# An antibody Fv against an Aeromonas winged helix-turn-helix protein

The target is a winged helix-turn-helix domain-containing protein from Aeromonas.

Target sequence: MDPDHAPHLHAFGRFVLDSKQLTLTRSQDGNPTSVRVSAAEARLLHFFLTHAGCLHSKETLLAIGWDGRPVSASSLPVAIANLRRYLDTPEQEAVIRTLPRQGYLLMLSPAAMQAIPTTSPPP

Starting Fv: VH: QVQLVQSGAEVKKPGSSVKVSCKASGGSFRLEVTSWVRQAPGQGLEWMGGILALLDVANYAQKFQGRVTITADESTSTAYMELSSLRSEDTAVYYCARDNLFSYDNSLDYWGRGTLVTVSS VL: DIQMTQSPSTLSASVGDRVTITCRASEGYDNTLAWYQQKPGKAPKLLIYKASSLYSGVPSRFSGSRSGTEFTLTISSLQPDDFATYYCQQSNEDDITFGGGTKVEIK

The predicted pose of the binder on its target:
């Protein structure tokens, strides 16, 4: 195994998302705390992290979070509310913004952006 | 210190258009949503729309869709709101406001002083 | 579309009174809510954001709370500067909507 490649671990600021174990861990003064996340929440957060600063429609996020399966109208709003709660820290390293009628985007602080692996954005 | 300076009062005839400017200073215009809120005399607040300058993406209240155009010019840190096909009920004070950067929750923490637009024959 | 019902429309109170203003959203899971104060001839001023967070520089006698789709602004001890009109504002994925306003008047 390539020791520099842990594709299921996604670090940003003081957070690490483990998309395999479905946990979001935050470091605070050397004491990590973890919450469990749903599979949809993990897929959404990972998608946001790899497309930070981009606007995503409700339809796109529904497809990403639930593998294109039909879900209730409340599924996305509830998942977004949960992610906001997990990310709510005084540092505001990662903030999900709603642009009504347009969609959602993730805003990252400069420090949080430096921790994300660089990928080529699609056109 | 964040300031939003709006263009001056206007008197317009029915059927014409108005374009109100909102120049921002003291902040990071590119990362801000500039929103437009109007208030008819003696009435409450009504959200019209806004623009996120970073992405050049505007959103509009359904009531104003098709009549309002919101744009931003990053080089001058100025947002614009243009309302077409004016009617007498469009007489109002038009405010620009900046979204709250402590939370990005669409609350509006800095407001311009307002621009009175009067539509009369 | 989210409807916001703000009550009461007018409230008479004396200095020192505890004042409570309510906004109810017709629905919502991810609603955020803000409270504003507006005096005649002036732009609104932000008091509370995220339902319960006090904006910088706002006196601590102002507080906000949420229970389901009901949001409350409380002024613990009314001061002379607090006679004004108050508006709630909700935001969700579809819309931004202001309440109808509450005018707080001297009794």

Heavy- and light-chain residues carry the prefixes H: and L:, target residues have none, and numbering is sequential along each chain. Every structure is modelled and every binding verdict is predicted from the modelled interface, not measured.

In the starting design, CDR-H3 sits around target R97: H:D99 forms a salt bridge with it, H:Y104 lies against it and V95, and H:N106 hydrogen-bonds to the T98 backbone. CDR-H2 covers L55, L99 and Q102. On the light chain, L:Y29 and L:D30 rest on helical residues S74, P77 and V78, while L:E93 pairs with K58 and L:K50 with D88.

## Step 1. H:104 and L:30

Our calculations indicate that Y to E at position H:104, with D to E at position L:30, is about neutral for complex formation, so the start remains the running best. H:E104 trades R97 for R84, while L:E30 keeps P77 but loses the hydrogen bond to target Y104.

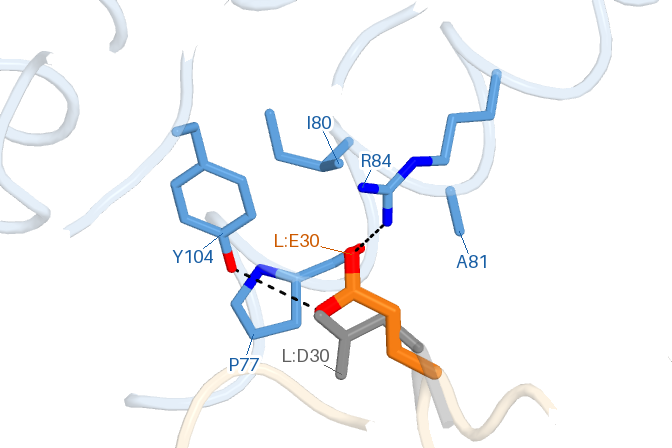
D to E at position L:30 near P77, A81, R84 and Y104, with the old side chain gray, the new orange and the target blue. Only one of the repeated predictions is pictured each time, with dashes for its possible hydrogen bonds; only those that persist from model to model count as bonds in the text.

## Step 2. H:31, H:102 and H:103

The model suggests that L to F at position H:31, F to D at H:102 and S to E at H:103 leave affinity far lower, and they are dropped. H:F31 reaches M107 but loses a backbone hydrogen bond to R97. H:E103 lands near D88, where the two carboxylates probably repel.

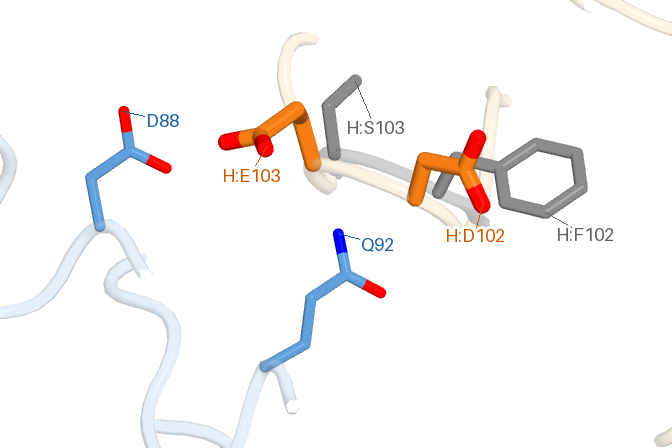
S to E at H:103 and F to D at H:102, with D88 and Q92.

## Step 3. H:31, H:99 and L:96

A binder carrying L to I at position H:31, D to F at H:99 and I to M at L:96 is predicted to fall far short of the running best. Phenylalanine lies against R97 but cannot pair with its charge, and new CDR-H3 hydrogen bonds apparently do not compensate. H:I31 also loses its bond to R97, and L:M96 only grazes P100.

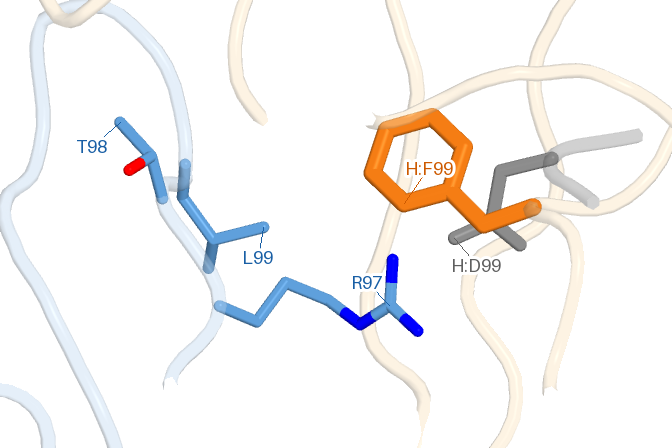
D to F at H:99, with R97, T98 and L99.

## Step 4. H:104 and L:96

With Y to F at position H:104 and I to T at L:96, the predicted interaction suffers, and neither is kept. H:F104 exchanges packing on V95 and R97 for a backbone hydrogen bond to R97, and the smaller threonine scarcely reaches P100. Lost nonpolar contact is a plausible cost.

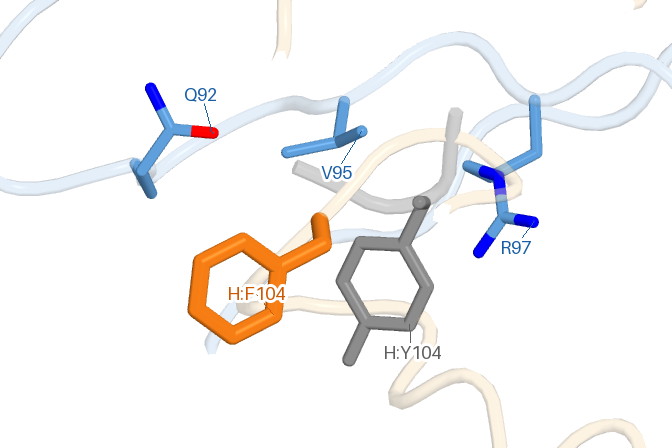
Y to F at H:104, with Q92, V95 and R97.

## Step 5. H:101 and H:102

After L to P at position H:101 and F to S at H:102, predicted binding improves, giving a new running best. The contacts do not explain it: backbone bonds to Q92 and R97 disappear, and H:Y104 shifts to R84. Proline may restrain the loop, but its effect is not isolated.

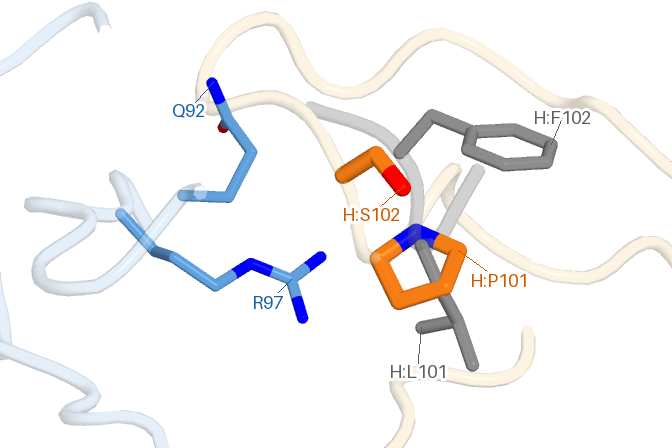
L to P at H:101 and F to S at H:102, with Q92 and R97.

## Step 6. H:104 and L:53

For Y to E at position H:104 with S to T at L:53, the computed verdict is destabilizing, and both are dropped. Glutamate lies against R84 as tyrosine does, without forming a salt bridge, and L:53 stays off the target. The contacts give no clear cause.

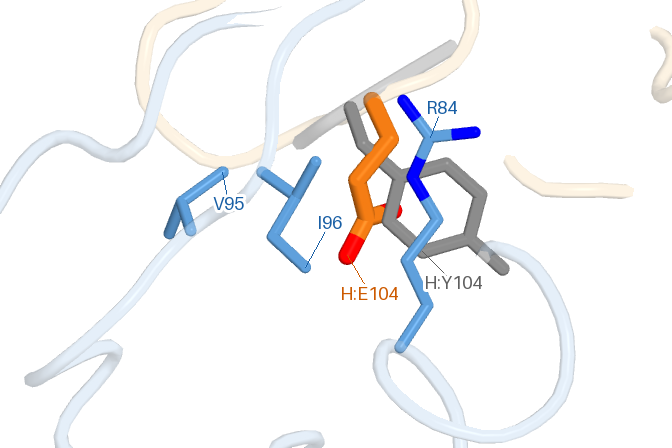
Y to E at H:104, with R84, V95 and I96.

## Step 7. H:104 and L:29

Our calculations find Y to L at position H:104 with Y to T at L:29 roughly neutral, so the running best stands. Leucine settles on V95 and R97, and backbone bonds form to R97 and Q92, while threonine gives up packing on S74 and P77. Gain and loss may cancel.

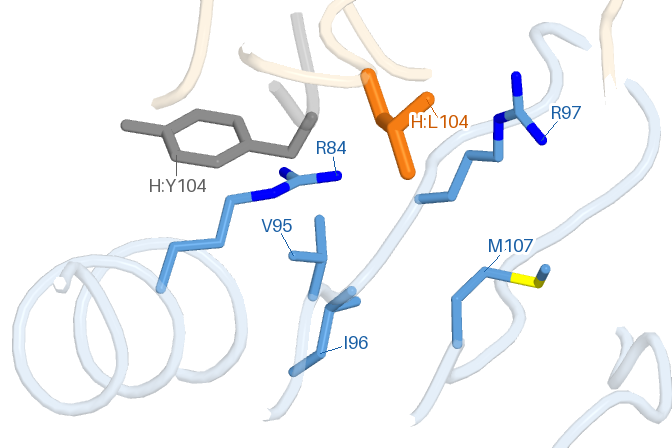
Y to L at H:104, with R84, V95, R97 and M107.

## Step 8. H:104, H:106 and L:29

The model suggests that Y to H at position H:104, N to S at H:106 and Y to R at L:29 leave affinity much lower, and none is kept. Histidine retains R84, but the shorter serine loses the T98 backbone bond and arginine finds no stable contact. Those two losses are the likelier causes.

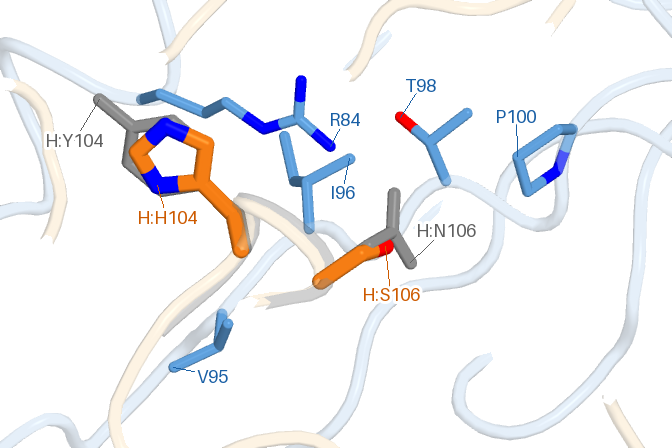
Y to H at H:104 and N to S at H:106, with R84, V95 and T98.

## Step 9. H:33, L:33 and L:92

Carrying V to G at position H:33, L to G at L:33 and N to S at L:92, the binder is predicted to outperform the running best, and replaces it. None of the three makes substantial contact. Elsewhere, H:L52 meets R97, and H:L31 and H:P101 gain backbone bonds to R97 and Q92 respectively. Smaller side chains may let the loops settle differently.

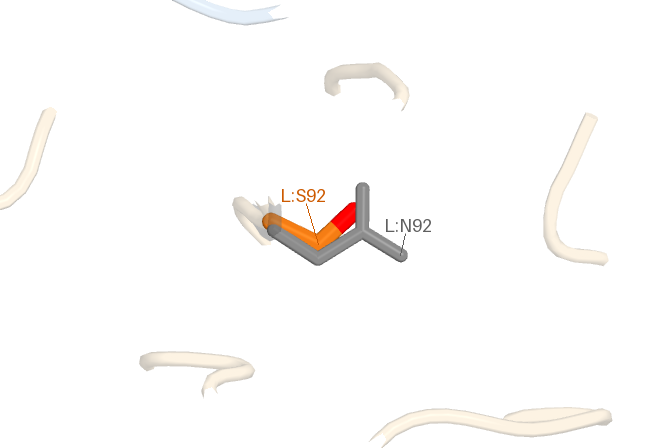
N to S at L:92, with no target residue near enough to draw.

## Step 10. H:102 and L:30

With S to L at position H:102 and D to E at L:30, the modelled interaction benefits, and both carry forward. H:102 bonds to Q92 through the backbone with either residue. The longer glutamate gives up the hydrogen bond to target Y104 but spreads across P77, V78 and A81, while L:Y29 trades V78 for A73 and P77. This broader helix coverage, absent with glutamate in step 1, may explain the gain.

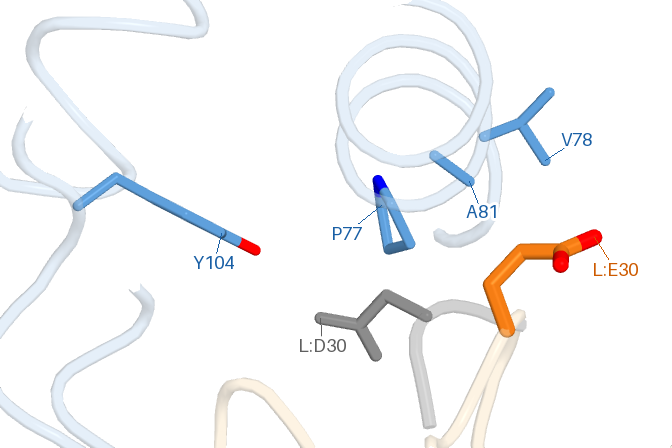
D to E at L:30, with target P77, V78, A81 and Y104.

## Step 11. H:31, H:101 and L:29

After L to D at position H:31, P to Q at H:101 and Y to M at L:29, predicted binding deteriorates sharply, and the running best stays. H:D31 keeps the backbone bond to R97, but H:Q101 loses the one to Q92. Flexible methionine fails to replace the ring on A73, S74 and P77, which probably contributes.

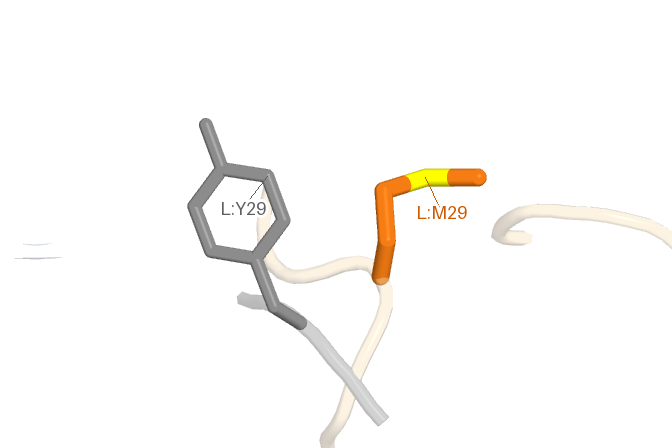
Y to M at L:29, with the old binder laid onto the new pose and no target residue near enough to draw.

## Step 12. H:28 and L:30

For S to N at position H:28 with E to D at L:30, the computed verdict is destabilizing, so neither is kept. H:28 makes no lasting contact either way, whereas the shorter aspartate loses V78 and A81. With charge unchanged, reach seems to matter at L:30.

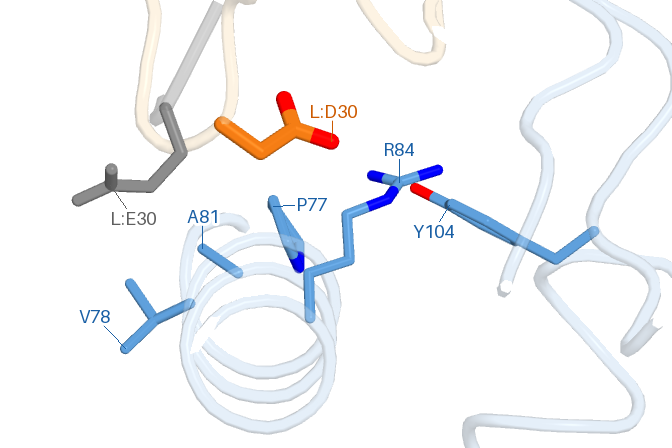
E to D at L:30, with P77, V78 and A81.

## Step 13. L:93 and L:96

Our calculations indicate that E to R at position L:93 with I to V at L:96 strongly disfavors complex formation, and both are dropped. Valine still covers P100, and the L:93 backbone bond to R101 survives. The likely trouble is K58, which now faces a positive charge in place of its salt-bridge partner.

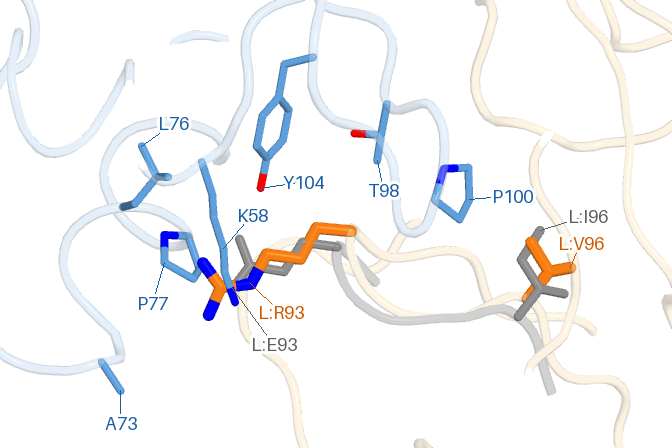
E to R at L:93 and I to V at L:96, with target K58, P77, P100 and Y104.

## Step 14. H:52, L:30 and L:92

The model suggests that L to Y at position H:52, E to F at L:30 and S to I at L:92 leave affinity far below the running best. Phenylalanine covers the same helix residues as glutamate, and L:I92 stays off the target. Tyrosine hydrogen-bonds to R97 but leaves L105, and the CDR-H3 bonds to Q92 vanish. Added bulk may displace the loops.

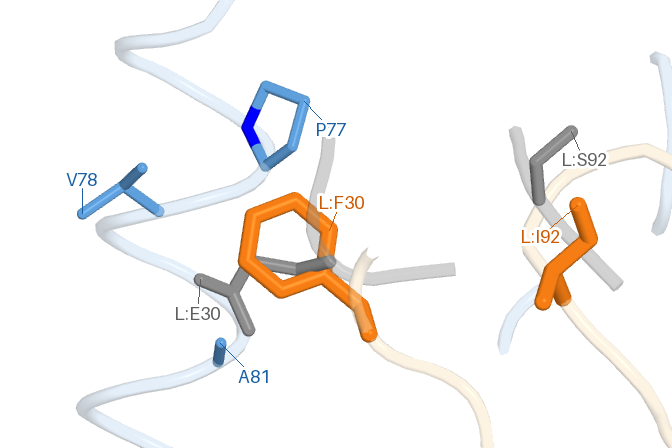
E to F at L:30 and S to I at L:92, with P77, V78 and A81.

## Step 15. H:102 and L:29

A binder carrying L to F at position H:102 and Y to N at L:29 is expected to underperform the running best. Asparagine bonds to the S74 backbone but leaves A73 and P77, and H:101 and H:102 lose their bonds to Q92. One new hydrogen bond seems too little recompense.

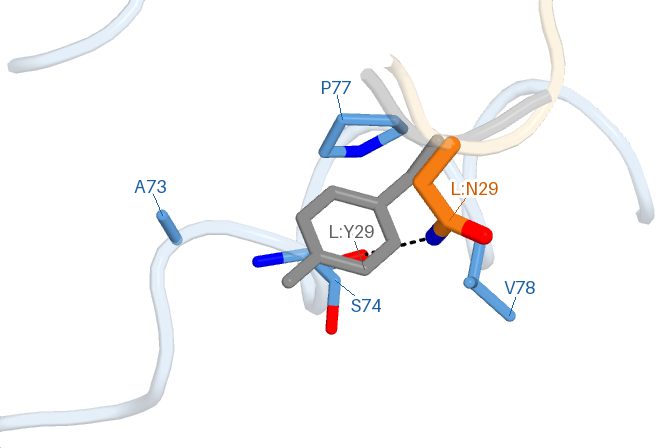
Y to N at L:29, with A73, S74, P77 and V78.

## Step 16. H:57, H:104 and L:91

With V to T at position H:57, Y to W at H:104 and S to Y at L:91, the predicted interaction suffers greatly, and all are dropped. L:Y91 gains T98, but the more polar threonine loses L55 and Q102, tryptophan leaves V95, R97 and M107 for R84, and H:L52 comes off R97 and L99. Lost packing probably dominates.

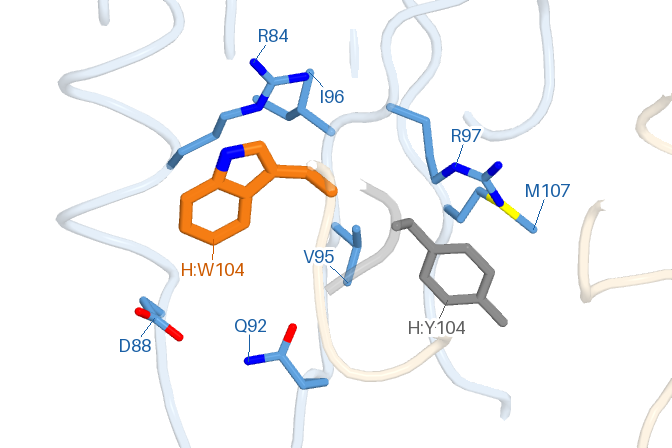
Y to W at H:104, with R84, V95, R97 and M107.

## Step 17. H:55 and H:103

After L to F at position H:55 and S to T at H:103, predicted binding deteriorates, and neither is kept. Threonine remains peripheral. Phenylalanine adds G53, C54 and target L55, but H:V57 loses L55 and L99, and H:L52 loses R97. The ring may gain its contacts at its neighbours' expense.

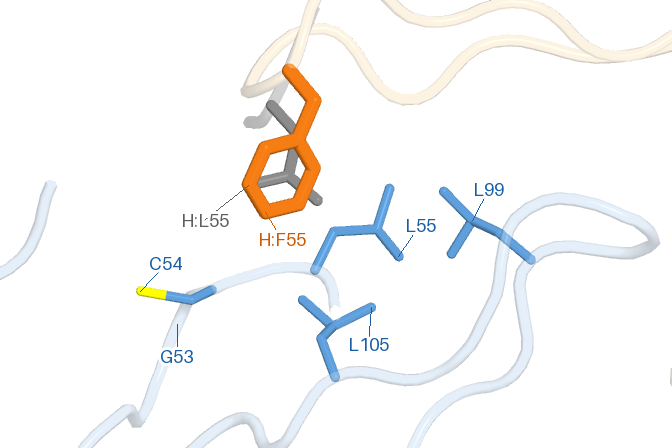
L to F at H:55, with target G53, C54, L55, L99 and L105.

## The best design and what the target wants

The best design comes from step 10, includes steps 5 and 9, and is predicted to bind far better than the start, with a confidently modelled interface. Its new residues are H:G33, H:P101, H:L102, L:E30, L:G33 and L:S92.

Final Fv: VH: QVQLVQSGAEVKKPGSSVKVSCKASGGSFRLEGTSWVRQAPGQGLEWMGGILALLDVANYAQKFQGRVTITADESTSTAYMELSSLRSEDTAVYYCARDNPLSYDNSLDYWGRGTLVTVSS VL: DIQMTQSPSTLSASVGDRVTITCRASEGYENTGAWYQQKPGKAPKLLIYKASSLYSGVPSRFSGSRSGTEFTLTISSLQPDDFATYYCQQSSEDDITFGGGTKVEIK

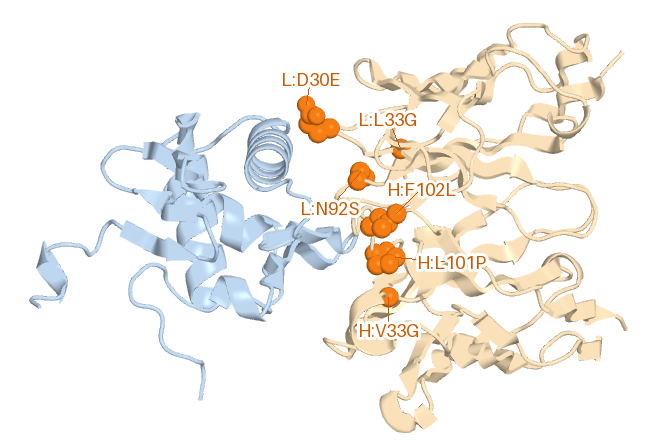
The final complex, with the target pale blue, the binder pale orange and side chains that differ from the start as orange spheres.

The predictions favor matched charges: acids at H:99 for R97 and at L:93 for K58, with lysine retained at L:50 for D88. They also favor keeping asparagine at H:106 for the T98 backbone, and a CDR-H3 with proline at H:101 and leucine at H:102 making backbone bonds to Q92.

On the helix, they favor tyrosine at L:29 and the reach of glutamate at L:30. Around L99 and P100, modest aliphatic side chains suit H:52, H:55, H:57 and L:96. Tyrosine at H:104 covers V95, R97 and M107, and leucine may be tolerated there.

They disfavor an acid near D88, a base near K58, aromatic bulk at H:52 or H:55, and new hydrogen bonds that come at the price of existing packing. Because every step combines changes, each single-position preference remains an inference.